Mutational analysis of a minibinder against RimM

The target is RimM, a ribosome maturation factor from Desulfobulbales, and the sequence used may represent a single domain. The site combines nonpolar side chains from strands and a helix with loops that present a histidine, prolines and several aspartates.

Target sequence: MAPQYPYPAEKFSLVGRVTKSHGLKGEIKVLPLQGDTEEFINYGRVALVATDGRMTELLDIVRWRAQGRQVILKLATIDNKSEADLTAGMGVLCNRHDLPVAAENSSGRELVGLEMLTVDNKVVGIIEAVSHTGAHPIMIVRDNGEEFLIPLVDDIIVDRQGSRLIIDPPPGLLDINRA

Starting binder, a helical design of 75 residues: MPPQLEFLQVMVDFSIATKREVRRDAKTPGENEVVIERYHEEFKVELRKRGLNVDHAVVPLNLMRMMAERYNAAQ

Structure prediction before any mutation:
């Protein structure tokens, strides 16, 4: 059974678990819990939380690299093996504002009703629904009689600006739907 | 599942797999293209196995390239 960590879920998301120290200079090895190792490109600062709820301040990620299915992190203020050893088993939290839009809105329910535009301000339509019939959420977007199917993935979803969702679709994506 | 939704599911799966391998192993744009080309061919094989239309296979190729470019730019 995976460890559980008490933390303010409205402010933080659990993105990893420290498995052990790495080396002598304060690096730690972290198993990603949301996606895989490359998601760590999106995090600038993390906090560590123990199973009893004790939590650090947000610590800058000085550097990171993938190692297999885990990530090796160097966090500010953790500078030697003894300090890194104390982190084993702790959860890794990120500020929700550092998360990509797609990760924050994995269900997509709150996106229904928003207007979708491309990065060059072309209106795609209104998000009518999000399909969850497969492993990946697909947004169903309608513009009058036209329907567009847009995967809810970080590399397509650029930003949310109030009632607007901004996308950068791969060339040709919007043309798949045309009769 | 409707064929167009299934196409998009397969596209996302292969694009994520491509992104993971590029981030882990490829260090140059040329190495990125080798990985992307291999996954793109495997993607087309998978579409054929499922009886799905390959006419829009350039779209996943574009997505794979966008994902690789964004990773390199963030380095």
């Amino acid at each position: 059974m995976a460890p559980q960590y008490p933390y303010p879920a409205e402010k933080f998301s659990l993105v990893g678990r420290v498995t052990k120290s790495h080396g002598l200079k304060g690096e730690i090895k972290v198993l990603p819990l949301q996606g895989d190792t490359e998601e760590f490109i999106n995090y600038g600062r993390v906090a560590l939380v123990a199973t009893d709820g004790r939590m650090t301040e947000l610590l800058d990620i000085v550097r990171w690299r993938a190692q297999g299915r885990q990530v090796i992190l160097k966090l500010a203020t953790i500078d030697n093996k003894s300090e890194a050893d104390l982190t084993a088993g702790m959860g890794v939290l990120c500020n929700r504002h550092d998360l990509p839009v797609a990760a924050e809105n994995s269900s997509g329910r709150e996106l229904v009703g928003l207007e979708m535009l491309t990065v060059d301000n072309k209106v795609v339509g209104i998000i009518e629904a999000v399909s969850h019939t497969g492993a990946h959420p697909i947004m169903i977007v309608r513009d009058n009689g036209e329907e567009f199917l847009i995967p809810l993935v970080d590399d397509i979803i650029v930003d949310r600006q109030g009632s607007r969702l901004i996308i950068d679709p791969p060339p040709g994506l919007l043309d798949i739907n045309r009769a | 599942m409707p064929p167009q939704l299934e196409f998009l599911q397969v596209m996302v799966d292969f694009s994520i797999a491509t992104k993971r391998e590029v981030r882990r192993d490829a260090k140059t744009p040329g190495e990125n293209e080798v990985v992307i080309e291999r996954y793109h061919e495997e993607f087309k094989v998978e579409l054929r196995k499922r009886g799905l239309n390959v006419d829009h296979a350039v779209v996943p190729l574009n997505l794979m390239r966008m994902m690789a470019e964004r990773y390199n730019a963030a380095q």

The binder meets the site with helices 1 and 3. All structures and effects on binding described here are computed, and none has been tested by experiment. Each candidate is made from the current lead, initially the starting binder, and compared with it.

Q4L+N32Q ranks higher and becomes the current lead. In helix 1, binder Q4 only grazes target L149 and N177, whereas leucine rests against both and reaches I176, although binder V59 loses its own contact with I176. Position 32, in helix 2, has no lasting target contact in either form. Leucine plausibly suits this helical, partly nonpolar setting, but the effects of the two mutations cannot be separated.

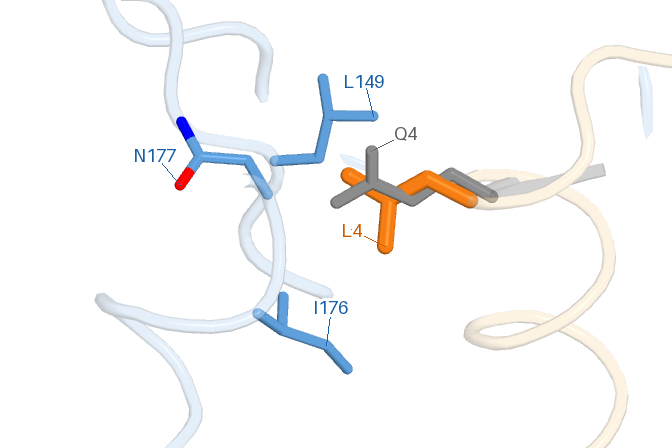
Q4L near target L149, I176 and N177, with the old side chain in gray, the new one in orange and target residues in blue. Throughout, dashed lines are the polar contacts of just the one model drawn; only those that persist from model to model count as bonds in the text.

With F7G, predicted affinity decreases sharply. The phenyl ring in helix 1 lies against target I176, and glycine leaves nothing in its place. Binder L5 and V12 also lose their respective contacts with target L149 and V153. Lost nonpolar burial and a more flexible helix probably both contribute.

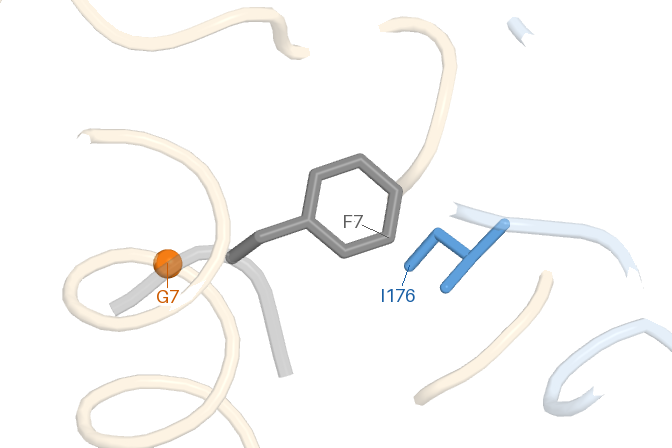
F7G beside target I176.

M66R+M67I leaves predicted binding about the same and is not retained. In helix 3, binder M66 lies along target D168, P169 and P170. Arginine instead forms a salt bridge with D168 and hydrogen bonds to the backbone of D168 and P169, while isoleucine at position 67 preserves the contact with target D155. The polar gains may simply offset the lost packing.

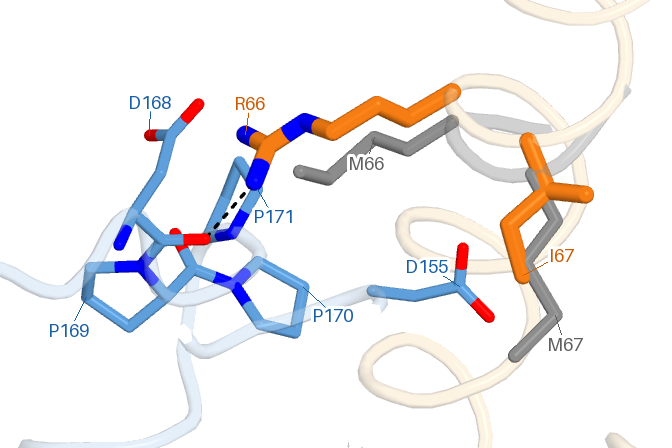
M66R+M67I near target D155, D168, P169 and P170, with the old binder overlaid on the new pose.

Q9N ranks level with the current lead, which keeps its glutamine. Both amides sit against target G134 and H136 and hydrogen bond to the backbone of A135 and H136. This helix 1 position apparently tolerates a side chain one methylene shorter when those bonds survive.

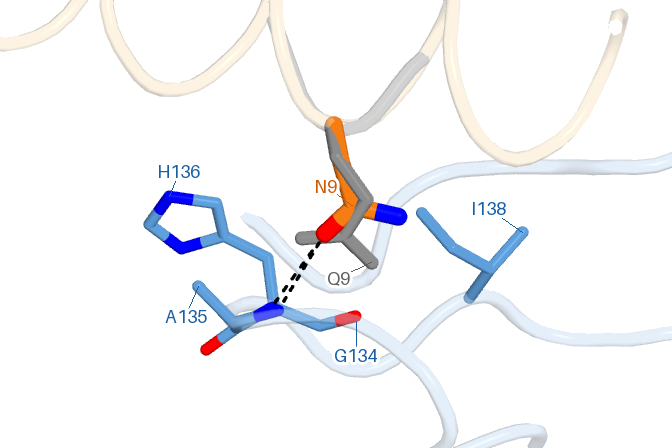
Q9N near target G134, A135, H136 and I138, with the old binder overlaid on the new pose.

The calculation disfavors I16V+N62Q. In helix 1, valine settles against target H136, which isoleucine only brushes. In helix 3, glutamine still touches target P171 but lacks asparagine's hydrogen bond to that residue's backbone and its contact with P170. The longer amide may fit this loop poorly, though neither mutation is tested alone.

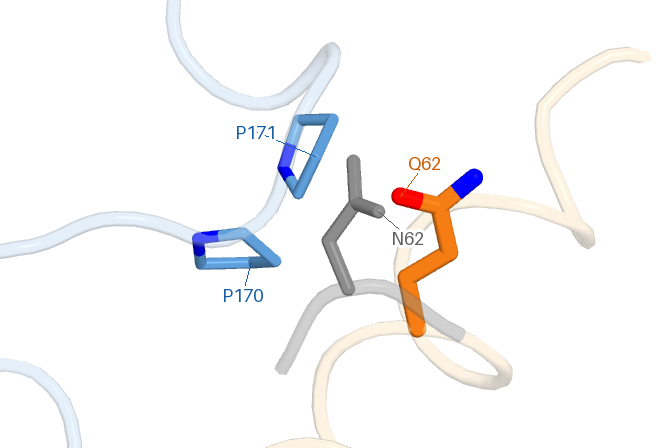
N62Q beside target P170 and P171.

Predicted binding is much weaker for F7P+D13E, both in helix 1. Proline gives up the ring's contact with target I176, and glutamate touches target A135 in place of aspartate's hydrogen bond to H136. Binder Q9 also trades its bonds to the target loop backbone for one to T133. Proline could distort the helix, but its share of the loss is unresolved.

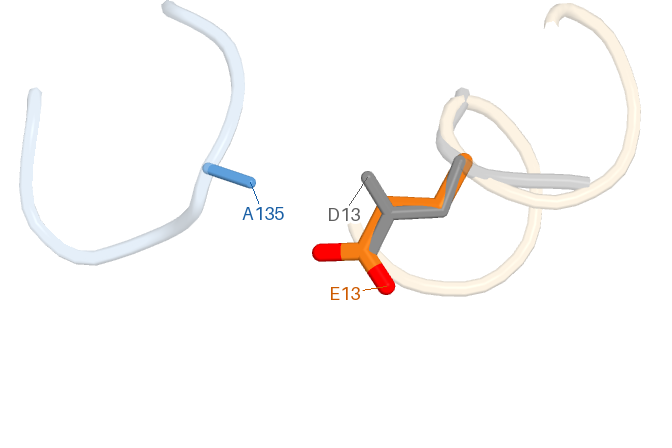
D13E beside target A135, with the old binder overlaid on the new pose.

V12Q ranks lower. Valine in helix 1 fits among target H136, P151 and V153. Glutamine loses V153 and gains a hydrogen bond to the backbone of target P137. That bond seemingly does not repay the cost of placing a polar amide in a largely nonpolar spot.

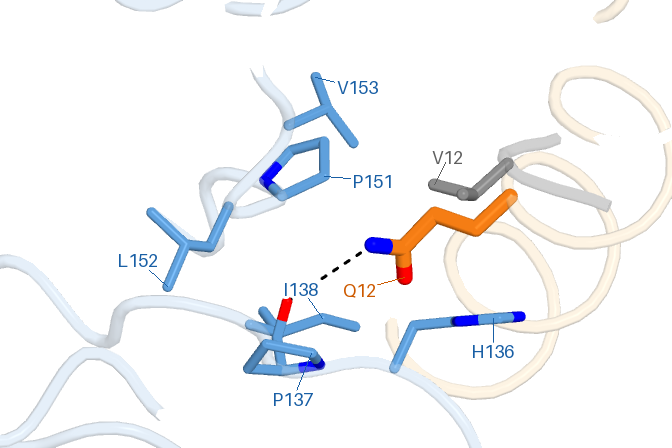
V12Q among target H136, P137, P151 and V153.

Predicted affinity increases with L4A, and this candidate becomes the current lead. Alanine gives up leucine's contacts with target L149 and I176 and touches only N177, while binder V59 regains its contact with I176. A small side chain may let the neighboring surfaces fit better, and alanine's strong preference for helices may also help.

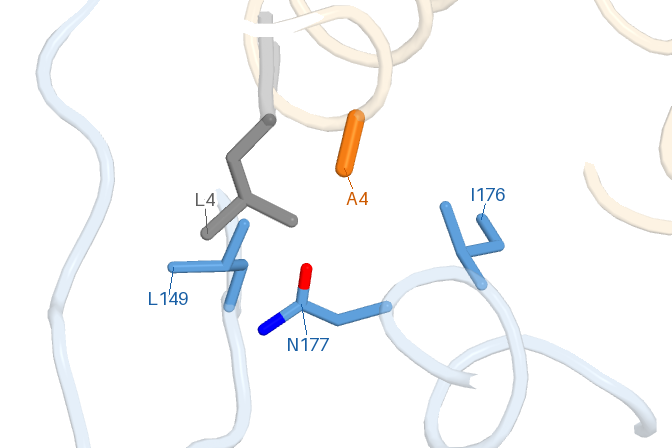
L4A near target L149, I176 and N177.

R70V is disfavored by the calculation. From helix 3, arginine forms a salt bridge with target D168 and a hydrogen bond to the backbone of D155, whereas valine makes no persistent contact. Binder K19, R20 and R23 also lose contacts with target D154, E38 and I41, respectively. Both reach and positive charge appear useful beside these acidic loops.

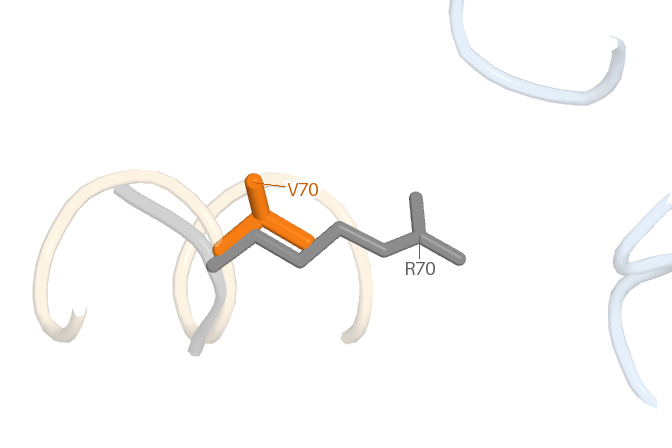
R70V with the old binder overlaid on the new pose and no target residue near enough to draw.

V59K ranks far lower. Valine in helix 3 nestles against target G172, L173 and I176. Lysine keeps I176 but leaves the others, forming a salt bridge and a backbone hydrogen bond with target D175. An exposed charge pair is probably poor compensation for a compact nonpolar fit.

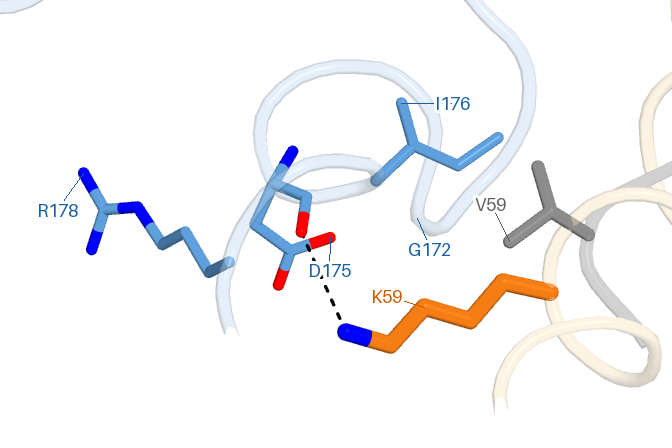
V59K near target G172, D175 and I176, with the old binder overlaid on the new pose.

L63V causes a large decrease in predicted affinity. Leucine in helix 3 spans target D155, I156 and P170, but valine reaches only P170. Contacts along helix 1 shift too, and binder K19 loses its salt bridge with target D154. Nonpolar character thus seems insufficient here without the length to bridge the loops.

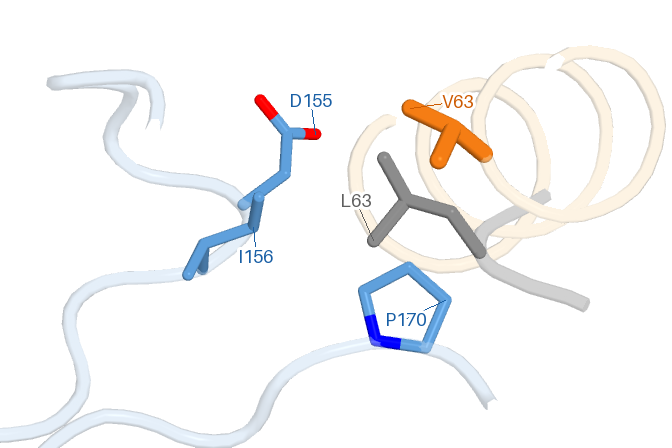
L63V near target D155, I156 and P170.

For A4P, predicted binding is much weaker. Alanine's contact with target N177 disappears, and proline only skims L149. Further along helix 1, binder L8 loses target I138, and binder Q9 loses its hydrogen bonds to the backbone of target A135 and H136. Proline's constrained backbone may alter how the start of the helix is seated.

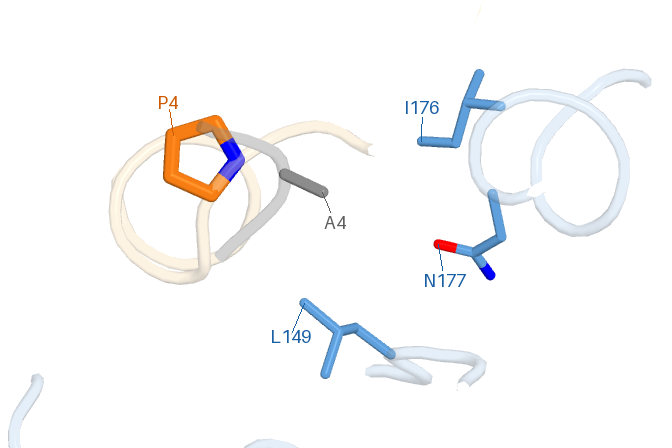
A4P near target L149, I176 and N177.

Q9S+H56V is strongly disfavored by the calculation. Serine in helix 1 makes only glancing contact with the target loop and lacks glutamine's bonds to the backbone of A135 and H136. Valine in helix 3 touches target I176, as histidine does. Serine may be too short, but replacing the histidine could also be costly.

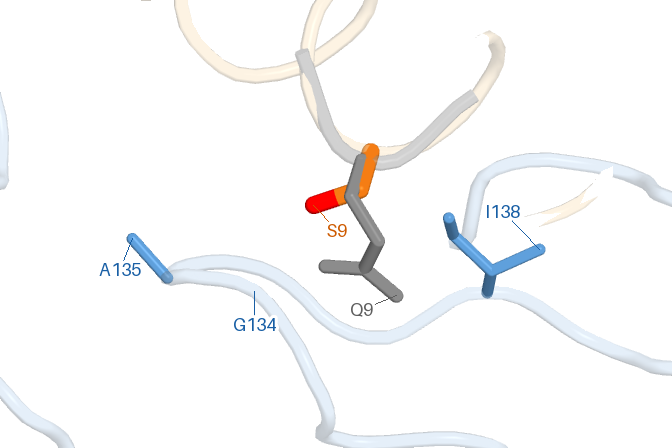
Q9S near target G134, A135 and I138, with the old binder overlaid on the new pose.

R20I+L63S ranks far below the current lead. In helix 1, isoleucine loses arginine's salt bridge with target D36 and its contact with E38. In helix 3, serine keeps target P170 but not D155 or I156, and binder N62 disengages from target P171. The result is consistent with a need for length at position 63, although the lost charge may contribute.

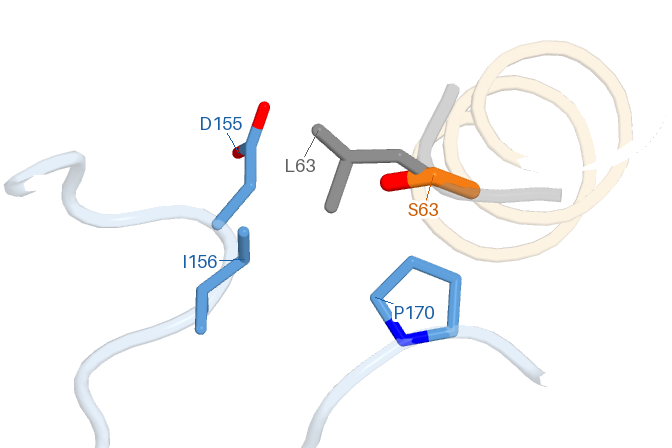
L63S near target D155, I156 and P170.

Predicted affinity is essentially unchanged by L63M, so leucine stays. Methionine covers target D155, I156 and P170 just as leucine does, supporting the inference that nonpolar reach matters. Binder M67 loses contact with target D155, and binder R70 loses its salt bridge with target D168, without an evident net cost.

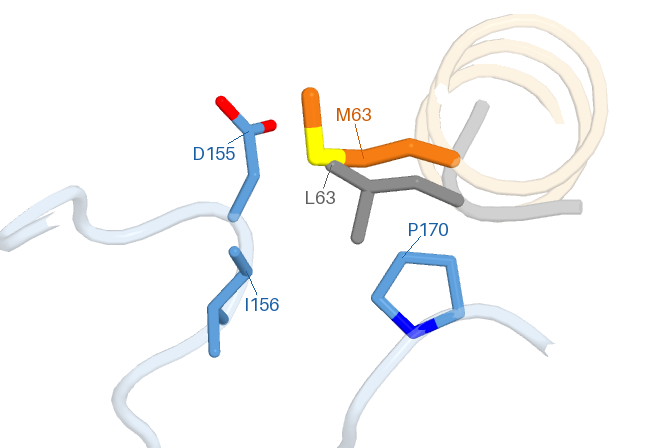
L63M near target D155, I156 and P170.

H56D makes predicted binding much weaker. Both residues touch target I176 from helix 3, so the contacts do not explain the result. One possibility is that a carboxylate is poorly accommodated beside this nonpolar side chain and the nearby target D175.

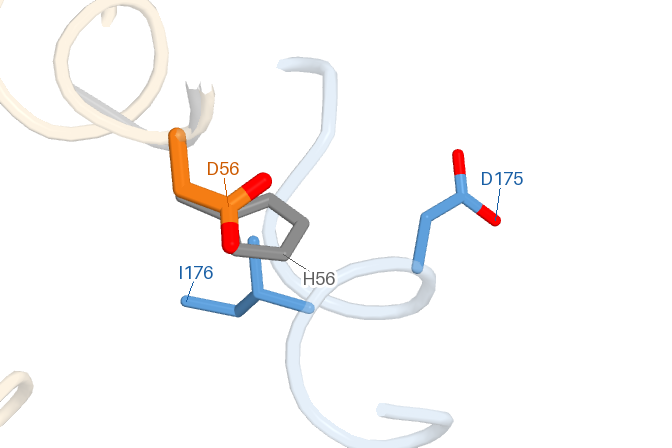
H56D beside target D175 and I176.

The best design overall is the lead obtained with L4A. It carries Q4A+N32Q relative to the starting binder and ranks far higher than that binder, with a confidently predicted interface.

Final binder sequence: MPPALEFLQVMVDFSIATKREVRRDAKTPGEQEVVIERYHEEFKVELRKRGLNVDHAVVPLNLMRMMAERYNAAQ

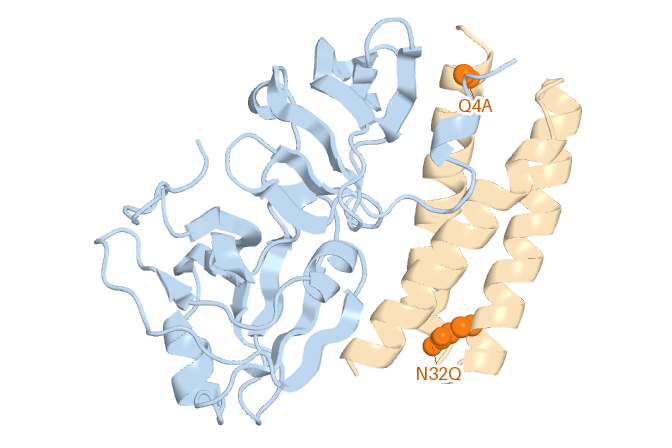
The final complex, with the target in pale blue, the binder in pale orange and side chains that differ from the start as orange spheres.

The predictions favor a binder with a nonpolar center and polar or basic edges. On helix 1, they favor the large nonpolar F7 against target I176, the compact V12 against target P151 and V153, and an amide at position 9 that bonds to the backbone of target A135 and H136. Alanine is the best of the residues tried at position 4. Binder L5 and L8 cover target I138 and L149, although neither is varied.

On helix 3, the predictions favor valine at position 59, leucine or methionine at 63, and a long, basic side chain at 70 facing the target's aspartates. Binder D13, R20 and N62 supply polar interactions whose value is suggested only by paired mutations. Choices to avoid, on these estimates, are proline at position 4, glycine or proline at 7, glutamine at 12, aspartate at 56, lysine at 59 and short side chains at 63 or 70, even where a new hydrogen bond or salt bridge appears in exchange.